Researcher: The target is the ribonuclease P protein component from Bacillota: MKKIEIIKSSREYTEIINNSKSKKSKYFSIYYRKNNDSNRYGITVPKKTGTAVTRNKIKRRIKNIIDNNKKVVHNGYDYVIIIKKGILDLTYKEIENELLKLMSIGDKFETK

The starting nanobody, numbered sequentially along its chain, is: QVQLQESGGGLVQAGGSLRLSCAASGSISSIFSTGWYRQAPGKEREFVATITSGGTTKYADSVKGRFTISRDNAKNTVYLQMNSLKPEDTAVYYCAVVQFVGPGGDYLEEYWGQGTQVTVSS

Structure prediction before any mutation:
Amino acid sequence: MKKIEIIKSSREYTEIINNSKSKKSKYFSIYYRKNNDSNRYGITVPKKTGTAVTRNKIKRRIKNIIDNNKKVVHNGYDYVIIIKKGILDLTYKEIENELLKLMSIGDKFETK
Amino acid sequence: QVQLQESGGGLVQAGGSLRLSCAASGSISSIFSTGWYRQAPGKEREFVATITSGGTTKYADSVKGRFTISRDNAKNTVYLQMNSLKPEDTAVYYCAVVQFVGPGGDYLEEYWGQGTQVTVSS
């Protein structure tokens, strides 16, 4: 994931959430906002989910899933992805499947 | 560090009203949500209401239609208007704030107030 694709400030997270639609599951809350540019991503994990090592592992897995699936993720959006505690029960492949259900081209966003 | 100060608790008769306030101060960056929770003696803490930074609200079933959560962004203050109070609403009410912290908003962190007592007499 390139630096320009990363949302870098807490203020931007709040701005995106306030001006976004959302999709939610047991494992994620995903806020998405149309932009005039390439995709940007913010990935946030509640501190109560686990240790710093565990939280960083989750973030790395999500970044890697996005990087490996850019062709099927909707383009032209800012995404804020909030991880839920239920993710601790999932394998990498299960996380990938659940995330792509919410972000892939085959699952239409309400954008118009 | 974020400090939360609840106020507005007290003793009220059944059918009455109270308005709780939760004022946030300190190292406030980007709030995701603010919520109210309550704990009656001998019971577990339970969810009451929450409001996100975007204005989305959620309520526990036991308070729907009687309680209203609202926010004043200029004051970093969240309110809980409690109407038609019942003796079973008697509890310590806690405010909790969740905000984005860390480099690039990498974490959500919770902060809790010390609580305010609400007592509803029959």
């Amino acid at each position: 994931m390139k630096k320009i694709e990363i949302i870098k400030s807490s203020r931007e997270y709040t701005e995106i959430i306030n001006n976004s639609k959302s999709k939610k599951s047991k494992y994620f809350s995903i806020y998405y906002r149309k932009n005039n540019d390439s995709n940007r991503y913010g990935i946030t994990v509640p501190k109560k989910t686990g240790t710093a090592v565990t939280r960083n592992k989750i973030k790395r897995r999500i970044k890697n899933i996005i990087d490996n699936n850019k062709k099927v993720v909707h383009n032209g959006y800012d995404y804020v992805i909030i991880i839920k505690k239920g993710i601790l029960d999932l394998t990498y492949k299960e996380i990938e499947n659940e995330l792509l259900k919410l972000m892939s081209i085959g699952d239409k966003f309400e954008t118009k | 560090q974020v400090q939360l100060q609840e106020s507005g608790g007290g003793l009220v008769q059944a059918g009455g009203s109270l308005r709780l306030s939760c004022a946030a101060s300190g190292s406030i960056s980007s709030i995701f949500s603010t919520g109210w929770y309550r704990q009656a003696p001998g019971k577990e803490r339970e969810f009451v209401a929450t409001i996100t930074s975007g204005g989305t609200t959620k309520y526990a079933d036991s308070v729907k239609g009687r309680f209203t959560i609202s926010r004043d962004n200029a004051k970093n203050t969240v309110y809980l208007q409690m109407n038609s109070l019942k003796p079973e609403d008697t509890a310590v009410y806690y405010c909790a704030v969740v905000q984005f912290v860390g480099p690039g908003g990498d974490y959500l962190e919770e902060y809790w107030g010390q609580g305010t007592q609400v007592t509803v007499s029959s």

Modeller: All structures here are predicted, and every outcome is computed from their interfaces rather than measured.

Researcher: What does glycine 104 to serine do in the nanobody's CDR3?

Modeller: The ranking is essentially unchanged. Neither version settles into a reliable pose on the target, so the added hydroxyl has no identifiable partner. The starting design remains the parent.

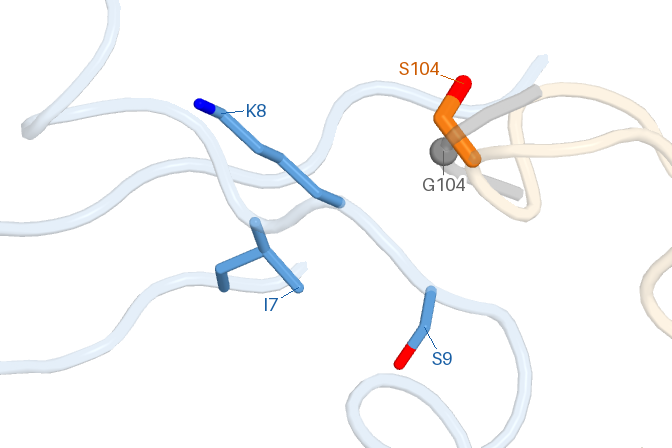
Glycine 104 to serine near target Ile7, Lys8 and Ser9, with the old side chain gray, the new one orange and target residues blue. These views use one predicted model apiece and draw its polar contacts as dashes; some don't hold up in repeat predictions, and the text doesn't count them.

Researcher: And glycine 54 to leucine, in CDR2?

Modeller: That mutant ranks worse and is dropped. Leucine adds bulk and restricts the backbone, but with no dependable placement before or after, contacts cannot explain the loss.

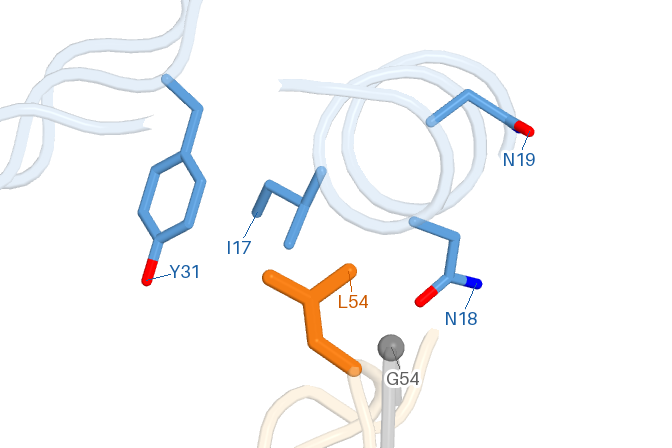
Glycine 54 to leucine, with target Ile17, Asn18, Asn19 and Tyr31.

Researcher: How about tyrosine 107 to phenylalanine together with leucine 108 to isoleucine, in CDR3?

Modeller: The pair is disfavored by the calculation, so the parent stays. One substitution removes a hydroxyl and the other moves a branch toward the backbone. The pose is still uncertain, and their effects cannot be separated.

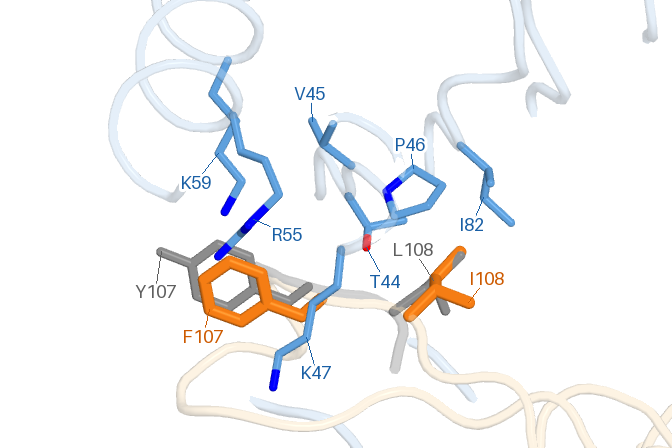
Tyrosine 107 to phenylalanine and leucine 108 to isoleucine, with target Thr44, Val45, Pro46, Lys47 and Arg55.

Researcher: What about phenylalanine 32 to isoleucine, in CDR1?

Modeller: It underperforms in silico, and Phe32 is kept. An aromatic ring gives way to a smaller, branched side chain, but neither version docks convincingly enough to show why that matters.

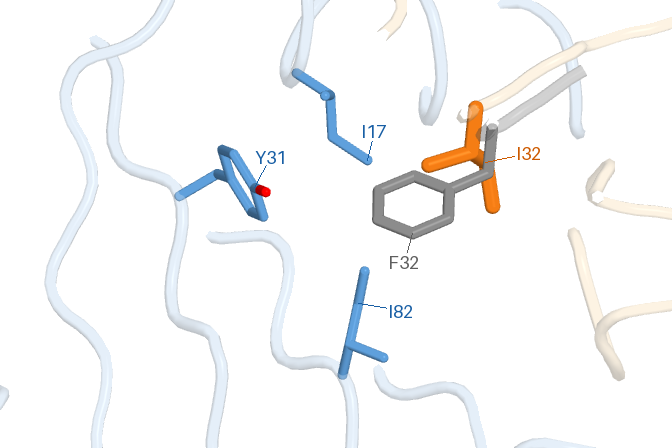
Phenylalanine 32 to isoleucine, with target Ile17, Tyr31 and Ile82.

Researcher: What happens with leucine 108 to histidine?

Modeller: It is predicted to bind far more tightly and becomes the parent. Where leucine gave no reliable pose, His108 lies against target Thr44, Val45, Pro46 and Ile82. Its side chain hydrogen-bonds to Thr44 and the backbone of Ile83, while its own backbone pairs with those of Val45 and Lys47. The imidazole ring can both pack and hydrogen-bond, which probably lets it anchor CDR3 along this target strand.

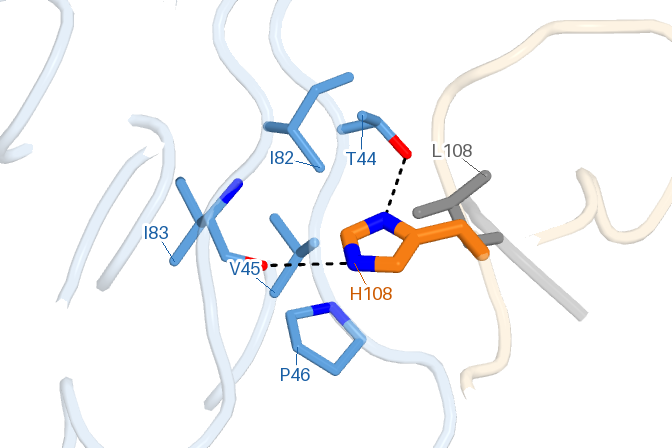
Leucine 108 to histidine, with target Thr44, Val45, Pro46, Ile82 and Ile83.

Researcher: On that parent, what about glycine 105 to methionine plus glutamate 109 to tyrosine, both in CDR3?

Modeller: A large predicted loss, so neither is kept. Met105 retains glycine's backbone hydrogen bond to target Thr44 and adds packing on Ser10 and Tyr13. Tyr109 rests against target Lys47 and Lys48, where glutamate only grazed Lys47. However, the binder's Phe100 loses contact with Ser10. Crowding is possible, though this mutant cannot show which substitution is responsible.

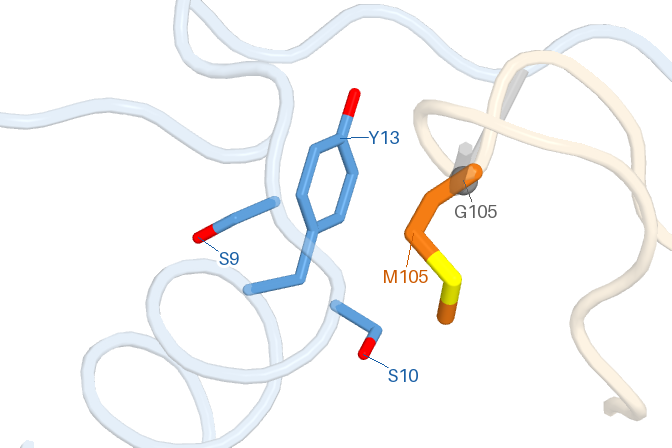
Glycine 105 to methionine, with target Ser9, Ser10 and Tyr13.

Researcher: How does glycine 104 to serine fare with His108 present?

Modeller: Here it ranks better and joins the parent. Like glycine, the serine only brushes target Lys8, Ser9, Ser10 and Tyr13, so contacts do not account for the gain. It may limit the flexibility of a loop that now has a defined place on the target.

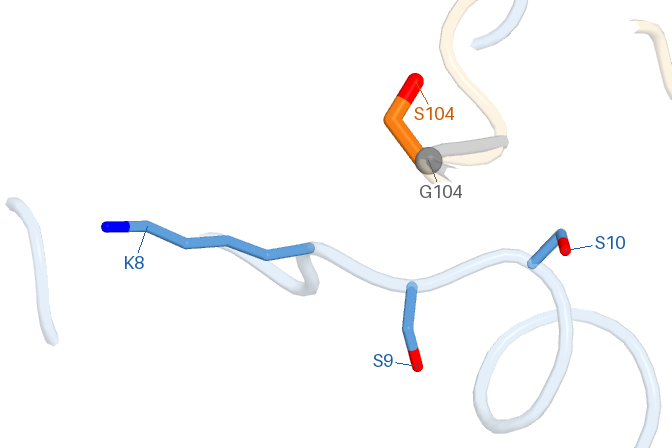
Glycine 104 to serine, with target Lys8, Ser9 and Ser10.

Researcher: And threonine 50 to glutamate in CDR2, with proline 103 to aspartate in CDR3?

Modeller: The combination outperforms the parent in silico, and both are carried forward. Thr50 simply leaned on target Lys24. Glu50 adds a salt bridge to it, and also packs against and hydrogen-bonds to target Tyr31. Asp103 makes the same backbone hydrogen bonds to target Ser10 as proline did. Elsewhere, the binder's Phe100 reaches Ile17 and its Gly102 backbone bonds to Ser10. A carboxylate suits neighboring lysine and tyrosine, but the pair alone cannot assign credit.

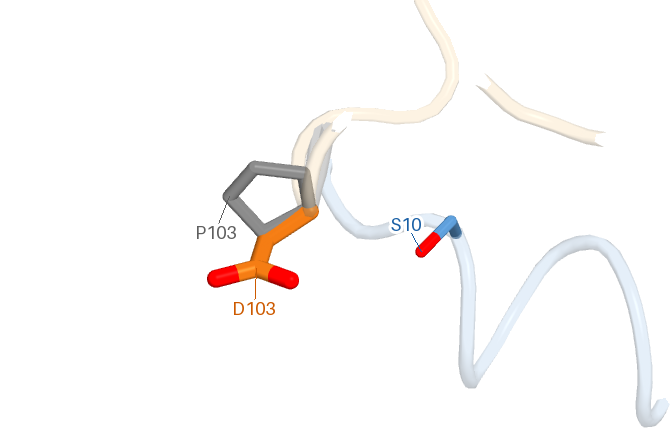
Proline 103 to aspartate, with target Ser10.

Researcher: What comes of glutamate 50 to isoleucine with glycine 54 to arginine?

Modeller: That mutant ranks far worse and is discarded. Ile50 has no steady contact, giving up the interactions with target Lys24 and Tyr31. Arg54 lies against target Asn18 but lacks glycine's backbone hydrogen bond to it. The binder also loses its Glu44 salt bridge to Lys26, Thr52 packing on Ile17 and the Lys58 bond to Ser22's backbone. This whole side appears to loosen, and either substitution could contribute.

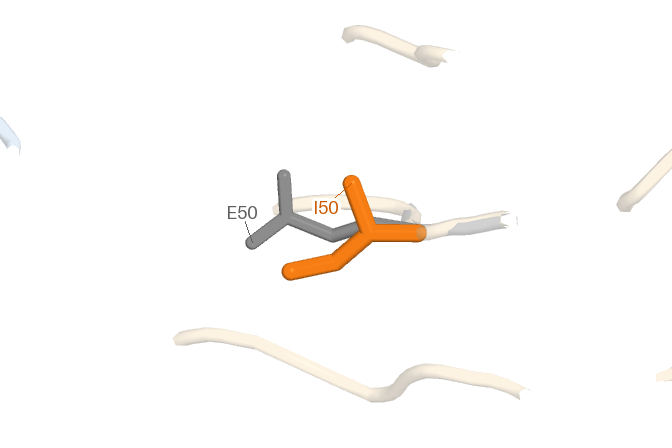
Glutamate 50 to isoleucine, with the old binder laid onto the new pose and no target residue near enough to draw.

Researcher: What does glycine 105 to methionine do by itself?

Modeller: It is strongly disfavored by the calculation, so Gly105 stays. Methionine again keeps the backbone bond to target Thr44 and packs on Ser10 and Tyr13, and the binder's Phe32 picks up Tyr31. But Phe100 comes away from Ser10 and Ile17, and Gly102 loses its bond to Ser10. The long side chain probably pushes the loop off the target helix, costing more than its packing earns. This substitution is damaging even without Tyr109.

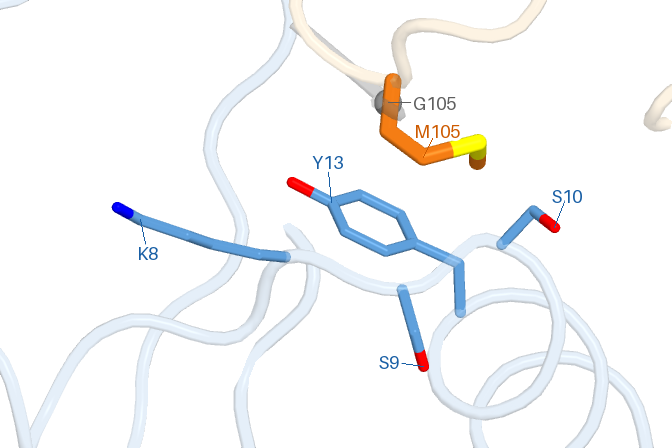
Glycine 105 to methionine, with target Lys8, Ser9, Ser10 and Tyr13.

Researcher: Suppose we reverse one substitution, taking aspartate 103 to proline?

Modeller: It ranks about level, and the parent keeps Asp103. The backbone bonds to target Ser10 persist, and the binder's Tyr107 gains a backbone bond to Thr44. Since the aspartate is dispensable, the earlier paired gain most likely comes from Glu50.

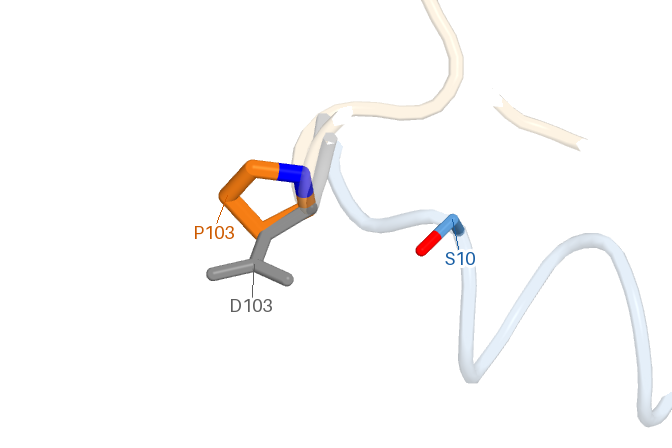
Aspartate 103 to proline, with target Ser10.

Researcher: And aspartate 103 to glutamate?

Modeller: The calculation shows no real preference, so the parent stands. The longer acid leaves the bonds to target Ser10 intact, as expected for contacts made by the binder's main chain.

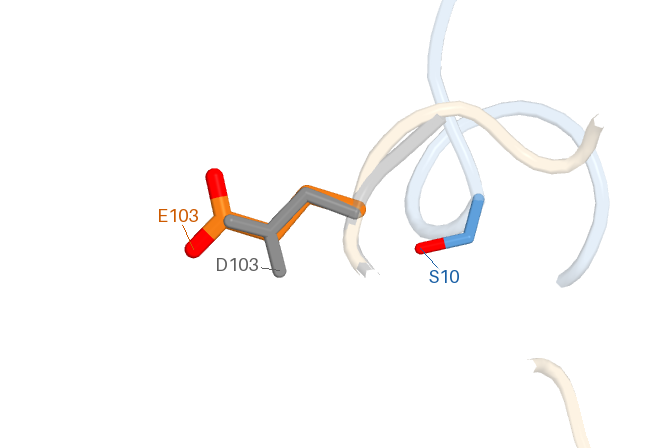
Aspartate 103 to glutamate, with target Ser10.

Researcher: What about histidine 108 to leucine in this parent?

Modeller: It is predicted to bind far more weakly, and His108 is retained. Leucine cannot make the side-chain hydrogen bonds to target Thr44 and Ile83, and the pose becomes uncertain again. Glu50, Asp103 and Ser104 do not compensate.

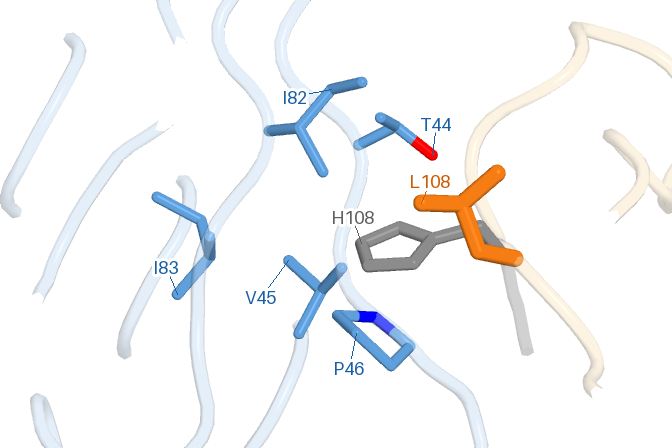
Histidine 108 to leucine, with target Thr44, Val45, Pro46, Ile82 and Ile83.

Researcher: How does lysine 58 to threonine, in CDR2, compare?

Modeller: It performs about the same in silico and is not adopted. Lys58 packs on target Ser22 and Lys24, bonds to Ser22's backbone and forms a salt bridge with Glu110. Threonine makes only a hydrogen bond to Ser22, while the binder's Tyr107 gains a backbone bond to Thr44. The salt bridge seems to add little, perhaps because it is exposed to water.

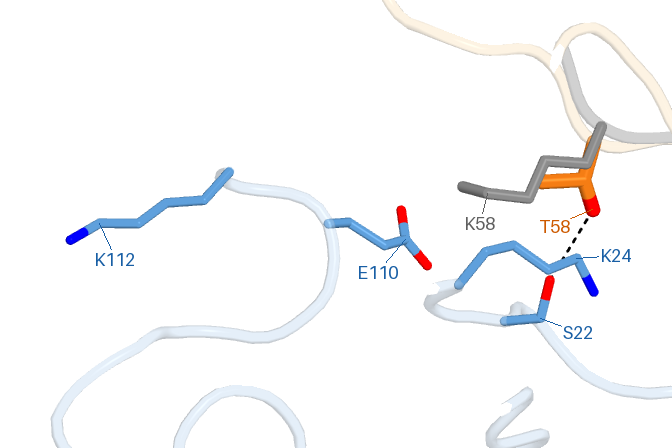
Lysine 58 to threonine, with target Ser22, Lys24, Glu110 and Lys112.

Researcher: And histidine 108 to lysine?

Modeller: A large predicted loss, which leaves the parent as it is. Histidine's packing and hydrogen bonds around target Thr44 and Ile83 give way to no dependable pose. Lysine can donate hydrogen bonds, but it is flexible and charged. As leucine also loses the pose, the site seems to need a compact ring with well-placed polar atoms.

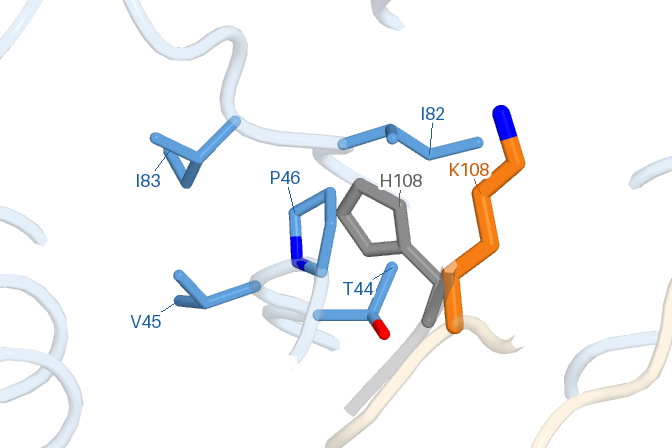
Histidine 108 to lysine, with target Thr44, Val45, Pro46, Ile82 and Ile83.

Researcher: What about aspartate 103 to threonine?

Modeller: The ranking hardly moves, and Asp103 remains. Threonine preserves the backbone bonds to target Ser10, although neighboring Gly102 loses its own. Neither charge nor side-chain shape appears to matter much here.

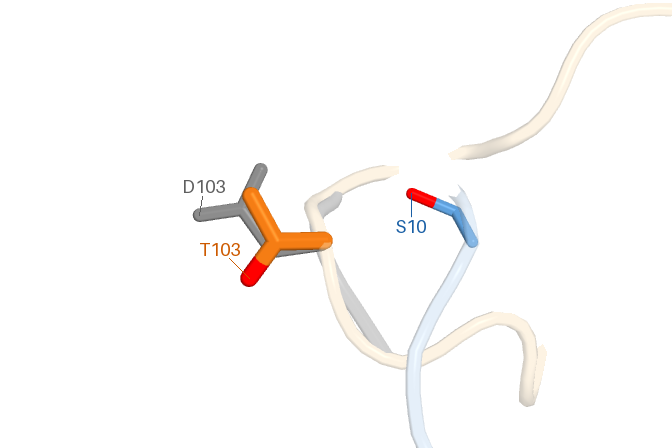
Aspartate 103 to threonine, with target Ser10.

Researcher: Which design comes out best overall?

Modeller: The parent carrying threonine 50 to glutamate, proline 103 to aspartate, glycine 104 to serine and leucine 108 to histidine. It ranks far better than the start and has a confidently predicted interface.

Its sequence is: QVQLQESGGGLVQAGGSLRLSCAASGSISSIFSTGWYRQAPGKEREFVAEITSGGTTKYADSVKGRFTISRDNAKNTVYLQMNSLKPEDTAVYYCAVVQFVGDSGDYHEEYWGQGTQVTVSS

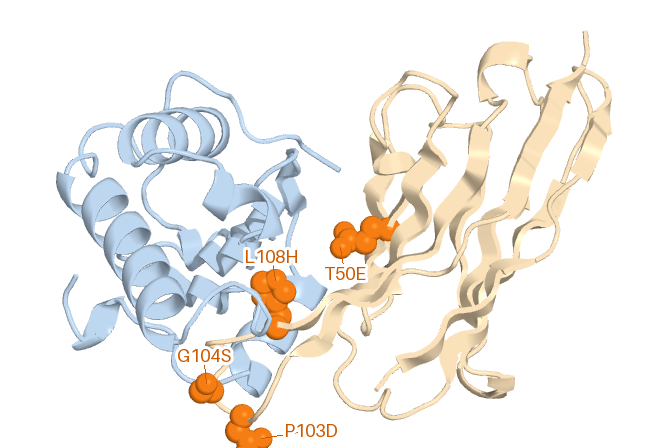
The whole final complex, with the target pale blue, the binder pale orange and side chains that differ from the start as orange spheres.

Researcher: So what does this target want from a binder?

Modeller: Above all, the predictions favor histidine at binder position 108, packing and hydrogen-bonding around target Thr44 and Ile83 while CDR3 pairs with the backbone at Val45 and Lys47. They also favor glutamate at 50, facing target Lys24 and Tyr31, glycine at 105 where space seems tight, and serine at 104 once His108 is present.

Other modelled contacts support these, though their individual worth is less certain. The binder's Phe100 and Phe32 cover target Ile17, and its CDR2 hydrogen-bonds to Asn18. Binder Tyr107 lies on target Val45, Lys47 and Arg55, while binder Asp106 and framework Glu44 pair with Lys59 and Lys26. Position 103 works through its backbone and accepts varied side chains, and 58 takes lysine or threonine.

The predictions argue against leucine or lysine at 108, methionine at 105, and isoleucine at 50 combined with arginine at 54. They do not reward extra packing that comes at the expense of the loop's existing fit.